Designing a nanobody against bacterial thioredoxin

Our target was bacterial thioredoxin, a small protein that reduces disulfide bonds in other proteins. The site lay around its active-site tryptophan and cysteine, where neighbouring loops offered hydrophobic side chains, exposed backbone and an acidic patch.

The target sequence: MSNTVKVTDDTFKAEVLESDVPVIVDFWATWCGPCLQIAPILEELAGEYAGKVKIAKLDSDENPAITAAYGVVSIPTLNFYSGGELVKSIVGGRPKRILVEEIDALLS

The starting nanobody: QVQLQESGGGLVQPGGSLRLSCAASGSTSSILTMGWYRQAPGKQREQVATITSDGSIKYADSVKGRFTISRDNAKNTVYLQMNSLKPEDTAVYYCNAYWWDTDYIIRRSWGQGTQVTVSS

The two are predicted to dock like this:
Amino acid sequence: MSNTVKVTDDTFKAEVLESDVPVIVDFWATWCGPCLQIAPILEELAGEYAGKVKIAKLDSDENPAITAAYGVVSIPTLNFYSGGELVKSIVGGRPKRILVEEIDALLS
Amino acid sequence: QVQLQESGGGLVQPGGSLRLSCAASGSTSSILTMGWYRQAPGKQREQVATITSDGSIKYADSVKGRFTISRDNAKNTVYLQMNSLKPEDTAVYYCNAYWWDTDYIIRRSWGQGTQVTVSS
């Protein structure tokens, strides 16, 4: 089972902005090699932080509206949402330990 | 950097045909995908058709069987053949490309758009 949640332009408000926990949104595409390289790390983190953080994936090819609304012009991009607000954006992949530091900071 | 320029839009009657072209310039050897999106007045931009450099193609359900995307890699140009046009196809059509910015970052470019109007 996948620990990450698929979101779309139509479900973004409910799944991300109205979430009871912070949400990390992975802007990716199926042909994007660097995006595919970070996907296993995101699955691990989604399991490790279950109930504390939601990790969502948004296909930027299929979902141009949200991608444009948040100014996402590069992939992979990780946007961190808390309380319905974008609080941090990371362009490019990062090692797992760096993402853990960012998530822990978000939760502290 | 990749720049995109669309052409071929216009006014056409229902049932008619148009062919859109999008020429890419700049760092064209770095292009991974090209495609067409559209935005009707008061609506969100939506995917119409995309093609990867290896030839994989996706179409929106609403255009399947009526629109054909193709790419001339030598000319760095993508085409959209639009047949059996309906009033619902009226929109600004935008060309899109993703391209390698760095080894780990892929960037998106948009054209300025070309108007397609389907009306009797």

All the structures and binding effects here were computed, and none was measured. Numbering runs sequentially along each chain, without an antibody scheme. Edited residues always belong to the binder, and the partners they touch to the target. In each round a script edited the best design so far, beginning with the starting nanobody.

Round 1. We began with leucine 32 to asparagine in CDR1 and tyrosine 98 to leucine in CDR3. Both old residues rested against target Trp31, and Tyr98 also touched Ile75 and hydrogen-bonded to Ser60. The pair was predicted to be very harmful and was dropped. No reliable pose emerged, so we can only suspect that too much packing around the target's tryptophan was lost.

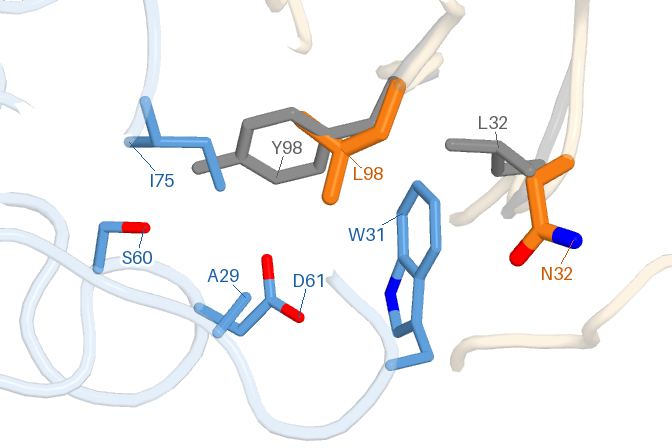
Tyrosine 98 to leucine and leucine 32 to asparagine, old side chains gray and new ones orange, with target Trp31, Ser60 and Ile75 in blue. Here and below, any dashes link polar atoms that lie close in one sampled model; the text counts only contacts that most of the models share.

Round 2. Next came threonine 33 to serine in CDR1 and isoleucine 105 to threonine in CDR3, which had touched target Trp31 and Val91 respectively. The modelled interface improved, and both edits were kept. Ser33 still met Trp31, while Thr105 only grazed Ile75, Val91 and Gly92. These contacts did not explain the gain.

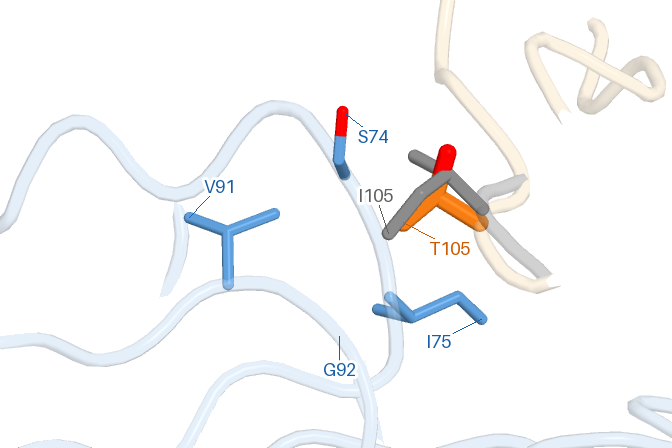
Isoleucine 105 to threonine, beside target Ile75, Val91 and Gly92.

Round 3. CDR3 took four edits: tyrosine 98 to tryptophan, aspartate 103 to proline, isoleucine 106 to valine and arginine 108 to methionine. Tyr98 had contacted target Trp31, Ser60 and Ile75, and Asp103 had brushed Pro34. Ile106 lay against Trp31, Cys32 and Ile75, and Arg108 bonded to the backbones of Ser60 and Val73. The set was predicted to be helpful and was carried forward. Trp98 spread across Trp31, Ser60, Ser74 and Ile75 and hydrogen-bonded to Asp61, whose backbone gained a bond from binder Gln47. Val106 and Met108 preserved backbone bonds to Ile75 and Val73. The larger ring may have filled the site better, though no edit was isolated.

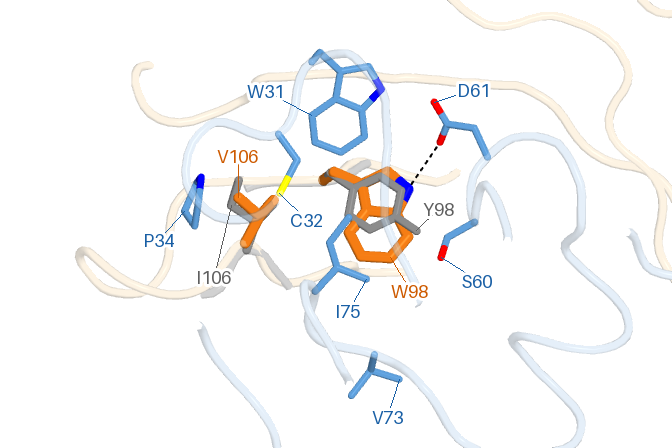
Isoleucine 106 to valine and tyrosine 98 to tryptophan, with target Trp31, Cys32, Asp61 and Ile75.

Round 4. Here the edits were leucine 32 to proline, serine 33 to aspartate, threonine 52 to serine in CDR2, and valine 106 to phenylalanine. Every old residue touched target Trp31. The modelled interface deteriorated sharply, and nothing was kept. There was no dependable pose to inspect, but proline could have distorted CDR1, or phenylalanine crowded the active site.

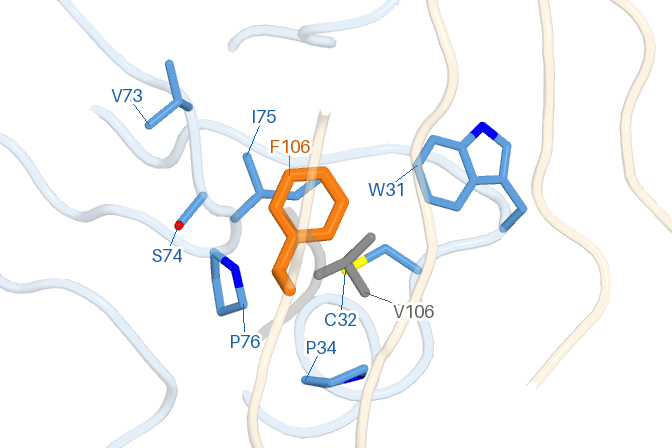
Valine 106 to phenylalanine, laid onto the earlier design's pose, near target Trp31, Cys32 and Ile75.

Round 5. Serine 33 to threonine was paired with tyrosine 104 to histidine in CDR3. The serine had touched target Trp31, and the tyrosine's backbone had bonded to that of Gly93. The pair was predicted to be harmless, but was not adopted. Thr33 held its contact, while His104 lost the bond and skimmed Pro34, Ile75 and Pro76. Apparently that bond was dispensable here.

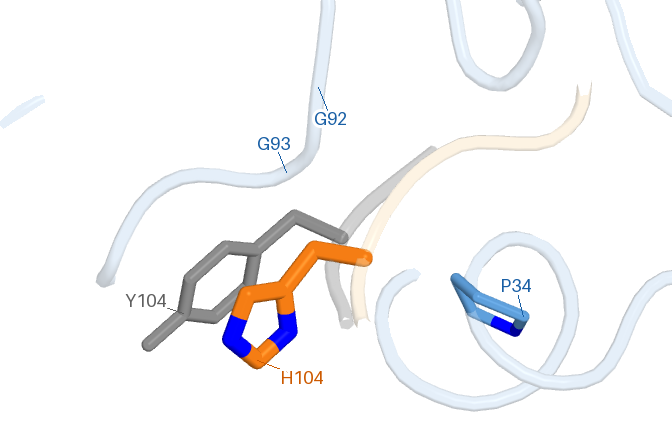
Tyrosine 104 to histidine, beside target Pro34, Gly92 and Gly93.

Round 6. Now we had leucine 32 to phenylalanine and tryptophan 98 to phenylalanine. Both old residues met target Trp31, and Trp98 also reached Ser60, Asp61, Ser74 and Ile75. The modelled interface deteriorated greatly, and the pair was discarded. Both new rings touched Trp31, but Phe98 otherwise retained only Ile75. A smaller ring with no hydrogen-bond donor probably served this partly polar spot less well.

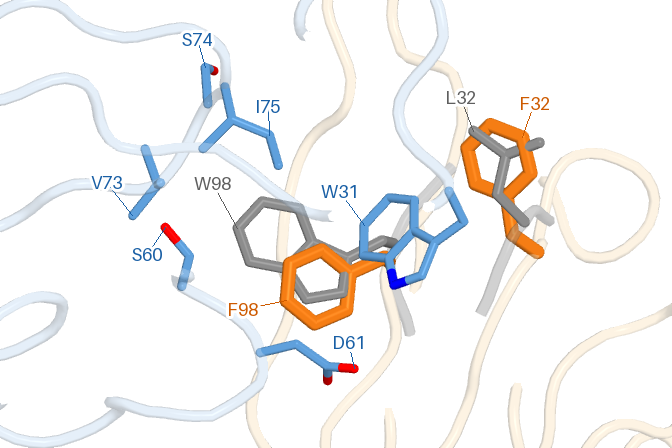
Tryptophan 98 and leucine 32, each to phenylalanine, with target Trp31, Asp61 and Ile75.

Round 7. This round combined serine 33 to aspartate, tyrosine 104 to glycine, valine 106 to isoleucine and arginine 107 to tyrosine. Ser33 had touched target Trp31, Tyr104 had bonded to Gly93, Val106 had met Trp31, Cys32 and Ile75, and Arg107 had brushed Val73 and Ser74. Predicted to be very harmful, the set was dropped. Ile106 and Tyr107 added packing, but the Gly93 bond vanished, as did binder Gln47's bond to Asp61. Asp33 hydrogen-bonded to Trp31 yet sat near target Asp61, so charge repulsion may have contributed.

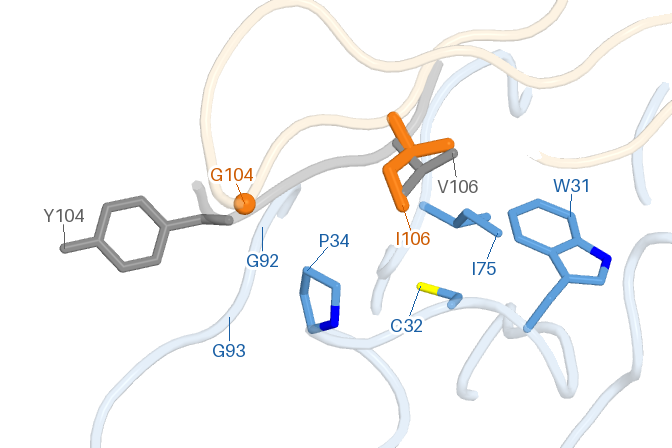
Valine 106 to isoleucine and tyrosine 104 to glycine, with target Trp31, Pro34, Ile75 and Gly93.

Round 8. Leucine 32 to tryptophan and serine 33 to methionine changed two neighbours of target Trp31. With them came tyrosine 104 to histidine, at the Gly93 bond, and threonine 105 to histidine, loosely beside Val91. The modelled interface deteriorated steeply, and none was retained. His105 hydrogen-bonded to Ser74, but the Gly93 bond went, and binder Tyr37, Gln47 and Thr52 lost packing. Perhaps the bulkier CDR1, still on Trp31, held those residues away.

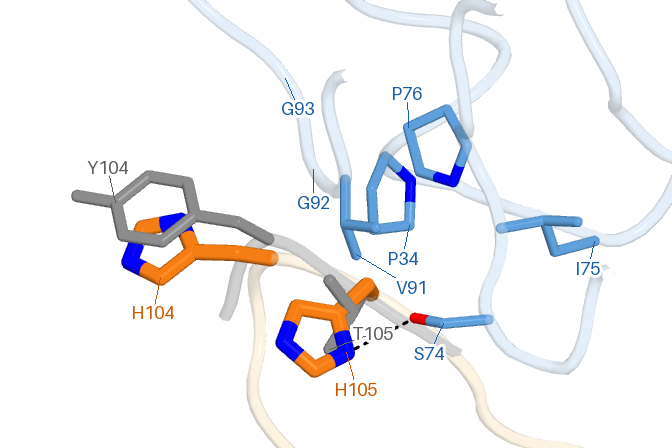
Tyrosine 104 and threonine 105, each to histidine, near target Ser74, Val91 and Gly93.

Round 9. The script tried leucine 32 to methionine, proline 103 to asparagine, tyrosine 104 to aspartate and valine 106 to leucine. Between them, the old residues had met target Trp31, Cys32, Ile75, Gly93 and, faintly, Pro34. This was predicted to be severely harmful and was set aside. The binder sat differently, with Asp104 salt-bridged to Lys13 but near Glu18, and Leu106 on Ala65 and Ile66. Those contacts seemingly could not replace CDR3's earlier backbone pairing.

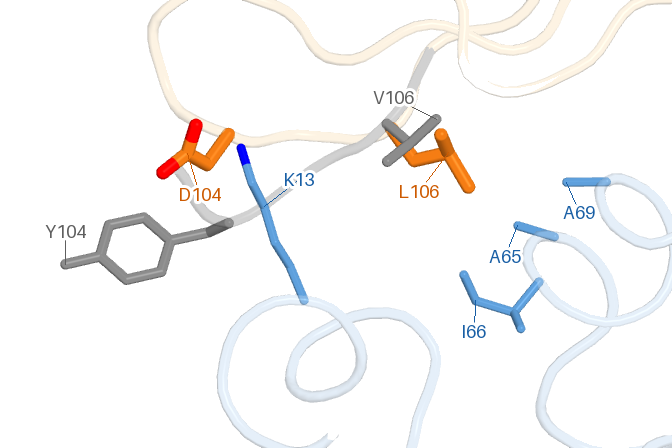
Valine 106 to leucine and tyrosine 104 to aspartate, with the old binder laid onto the new pose, near target Lys13, Ala65 and Ile66.

Round 10. Threonine 52 to asparagine came with tyrosine 104 to asparagine, valine 106 to aspartate and arginine 107 to lysine. Thr52 and Val106 had leaned on target Trp31, Tyr104 had bonded to Gly93, and Arg107 had grazed Val73 and Ser74. The modelled interface deteriorated badly, so the edits went no further. Backbone bonds to Gly93 and Ile75 survived, but Asn52 loosened from Trp31 and Asp106 no longer packed against Cys32. Placing a charge against hydrophobic Trp31 and Pro34 was plausibly costly.

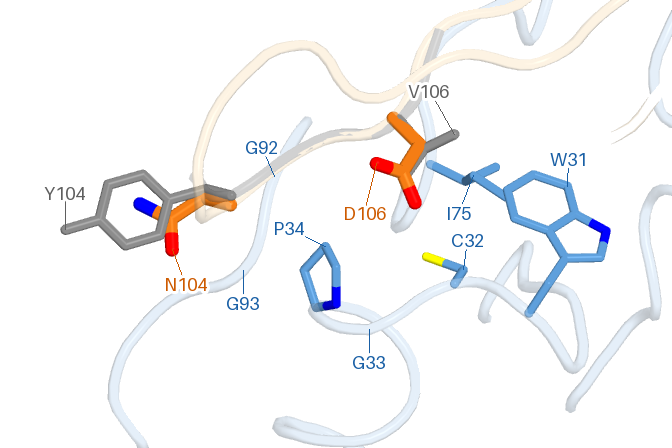
Valine 106 to aspartate and tyrosine 104 to asparagine, with target Trp31, Cys32, Pro34 and Gly93.

Round 11. Tyrosine 104 to histidine returned, now with arginine 107 to leucine. The tyrosine had bonded to target Gly93, and the arginine had lightly touched Val73 and Ser74. The pair was predicted to be very harmful and was rejected. His104 lost the bond, and Leu107 settled against Ser74. Since histidine had been tolerated in round 5, suspicion fell on replacing Arg107, although its sparse contacts did not show why.

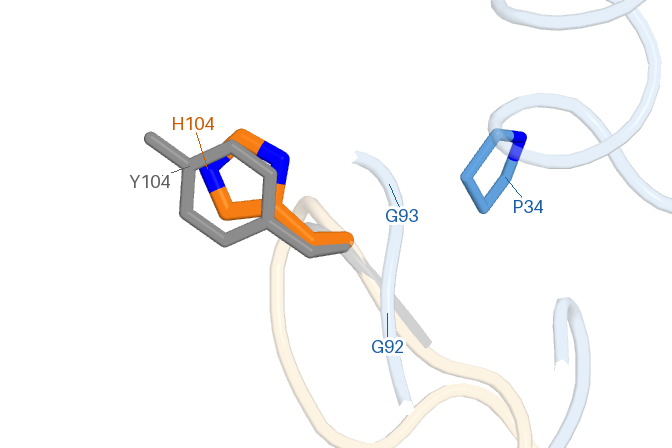
Tyrosine 104 to histidine, with target Pro34, Gly92 and Gly93.

Round 12. We then had serine 33 to leucine, tyrosine 104 to tryptophan, arginine 107 to serine and methionine 108 to leucine. Ser33 had touched target Trp31, Arg107 had skimmed Val73 and Ser74, and Tyr104 and Met108 had backbone bonds to Gly93 and Val73. The modelled interface deteriorated sharply, and the set was dropped. Both bonds persisted, and Ser107 added one to Ser74. However, binder Trp98 lost Asp61 and Ser74, and binder Thr52 lost Trp31, suggesting a disturbed fit nearby.

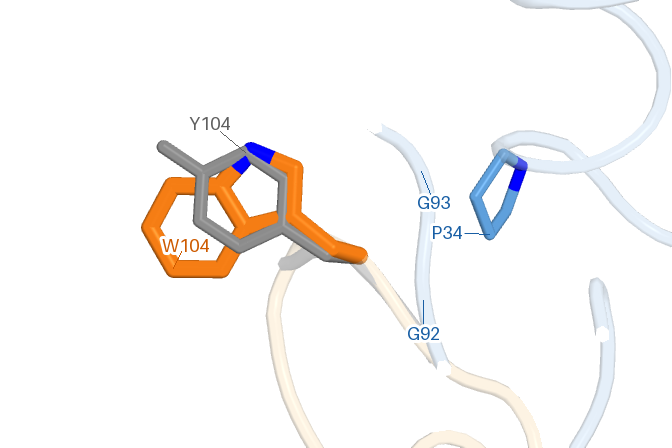
Tyrosine 104 to tryptophan, beside target Pro34, Gly92 and Gly93.

Round 13. The edits were lysine 58 to serine in CDR2, tryptophan 98 to methionine, tyrosine 104 to isoleucine and methionine 108 to isoleucine. Lys58 had formed a salt bridge with target Glu62, Trp98 had contacted Trp31, Asp61 and their neighbours, and the other two had bonded to Gly93 and Val73. The combination was predicted to be highly harmful and was not kept. Those backbone bonds held, but the bridge disappeared, and binder positions 32, 33 and 98 all lost Trp31. Flexible methionine was probably a poor substitute for a flat ring.

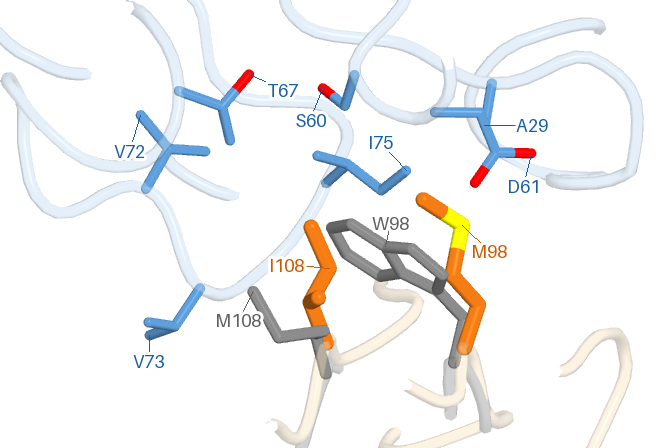
Tryptophan 98 to methionine and methionine 108 to isoleucine, with target Ser60, Asp61, Val73 and Ile75.

Round 14. Leucine 32 to isoleucine accompanied valine 106 to proline. Both old residues had touched target Trp31, and the valine also met Cys32 and bonded to Ile75. The modelled interface deteriorated greatly, and neither edit stayed. Those contacts remained, yet binder Ser33, Tyr37 and Gln47 lost packing on Trp31, Asp61 and Glu62 respectively. Rigid proline or the differently branched isoleucine may have changed how the binder sat.

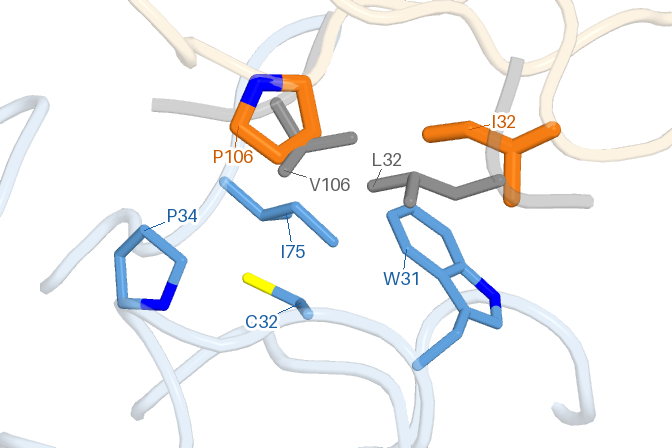
Valine 106 to proline and leucine 32 to isoleucine, near target Trp31, Cys32 and Ile75.

Round 15. This set was lysine 58 to leucine, tyrosine 104 to glycine, threonine 105 to histidine and methionine 108 to leucine. In order, the old residues had bridged to target Glu62, bonded to Gly93, brushed the Val91 region and bonded to Val73. It was predicted to be very harmful and was discarded. The leucines packed against Glu62 and Val73, and His105 made only light contact. Losing the salt bridge, along with a more flexible CDR3 that released Gly93, may have outweighed the added packing.

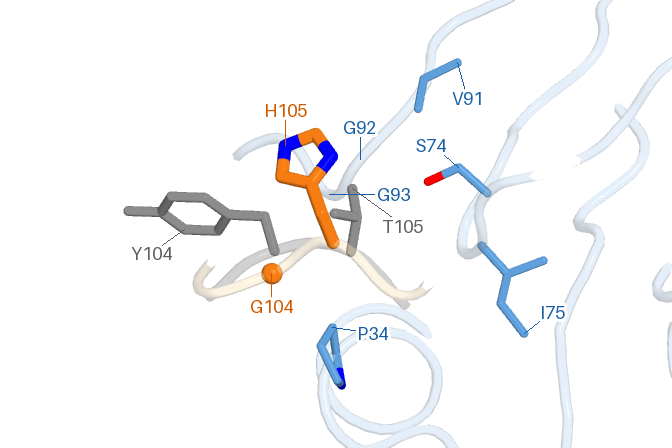
Tyrosine 104 to glycine and threonine 105 to histidine, with target Ile75, Val91 and Gly93.

Round 16. Leucine 32 to valine and serine 33 to tyrosine changed CDR1 where it touched target Trp31. The modelled interface was essentially unchanged, and the best design so far stood. Both new residues met Trp31, and Tyr33 also reached Asp61, while binder Trp98 lost its bond to Asp61. Gain and loss may have cancelled.

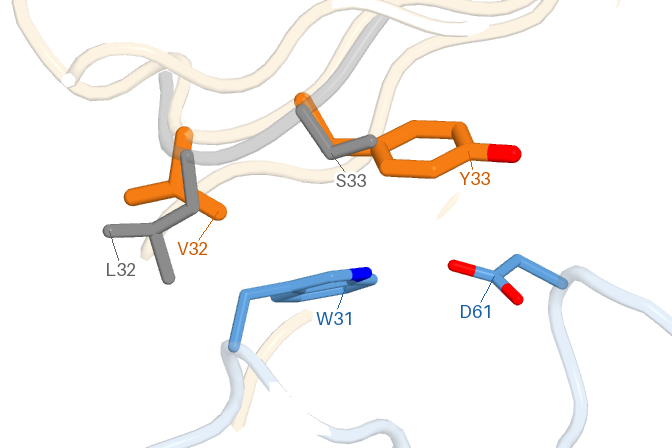
Serine 33 to tyrosine and leucine 32 to valine, beside target Trp31 and Asp61.

Round 17. CDR1 received threonine 28 to isoleucine and serine 29 to phenylalanine, and CDR3 tryptophan 100 to serine and threonine 105 to isoleucine. The first three had no lasting target contact at this stage, and Thr105 only grazed Pro34, Ile75, Val91 and Gly92. The modelled interface improved, and all four were kept. Ile105 packed against Val91 and Gly92, and the pose shifted. Binder Leu32 and Ser33 left Trp31, while framework residues Tyr37, Gln44 and Arg45 gained hydrogen bonds to target Trp31, Asn63 and the Asp61 backbone. The new seating probably helped, though we cannot say which edit caused it.

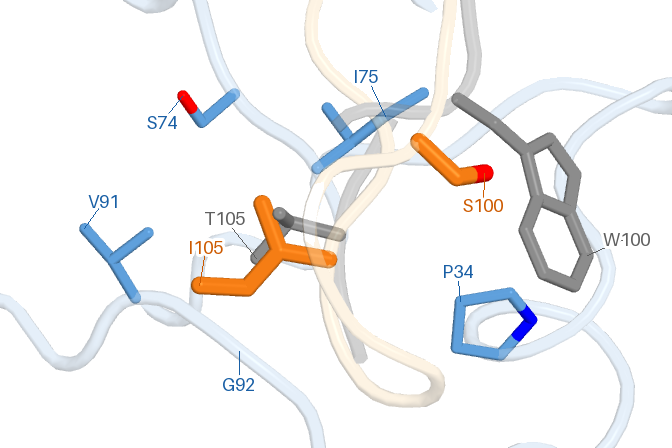
Threonine 105 to isoleucine and tryptophan 100 to serine, with target Pro34, Val91 and Gly92.

Round 18. Tryptophan 98 to tyrosine and methionine 108 to arginine restored two starting residues. In the shifted pose both old side chains touched target Trp31, and Met108 also lay against Val72, Val73 and Ile75, with a backbone bond to Val73. The pair was predicted to be very harmful and was dropped. Both new residues met Trp31, but Arg108 turned to hydrogen-bond with Ser60 and form a salt bridge with Asp61. That apparently did not repay the lost hydrophobic packing and backbone bond.

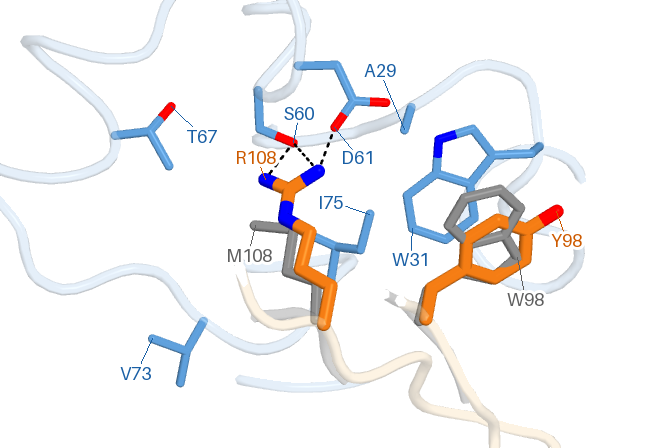
Methionine 108 to arginine and tryptophan 98 to tyrosine, with target Trp31, Ser60, Asp61 and Val73.

The best design overall came from round 17 and built on rounds 2 and 3. It differed from the start at Ile28, Phe29, Ser33, Trp98, Ser100, Pro103, Val106 and Met108. Its interface was confidently modelled and predicted to be far better than the original.

Its sequence: QVQLQESGGGLVQPGGSLRLSCAASGSIFSILSMGWYRQAPGKQREQVATITSDGSIKYADSVKGRFTISRDNAKNTVYLQMNSLKPEDTAVYYCNAWWSDTPYIVRMSWGQGTQVTVSS

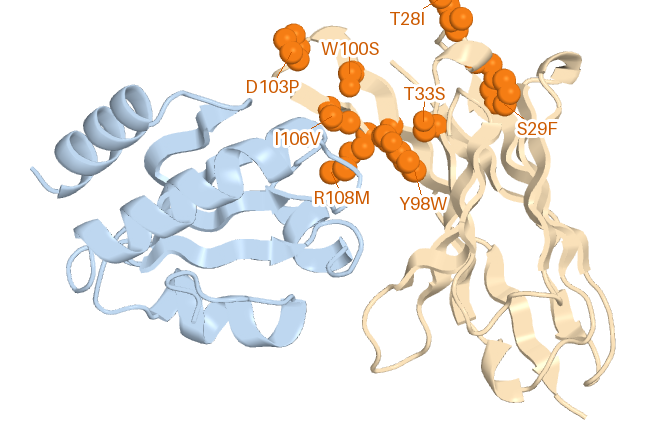
The whole final complex, target pale blue and binder pale orange, with side chains that differ from the start as orange spheres.

So what did this target want? The predictions favored a CDR3 whose backbone at 104, 106 and 108 paired with target Gly93, Ile75 and Val73. Along it they favored hydrophobic side chains: isoleucine at 105 against target Val91 in the final pose, compact valine at 106 against Trp31, Cys32 and Pro34, and methionine at 108 across Trp31, Val72, Val73 and Ile75. They also favored binder Trp98 against target Trp31, with framework Tyr37, Gln44 and Arg45 offering hydrogen bonds around the acidic loop and framework Trp110 resting on target Asp61.

The predictions disfavored designs with charge, extra bulk or proline at binder position 106, a smaller residue in place of Trp98, aspartate at 33, or replacements for Lys58 or Arg107. These edits always came with others, so each warning remains an inference. Several rejected designs gained a hydrogen bond or salt bridge, and the predictions favored preserving the overall fit over adding any one such contact.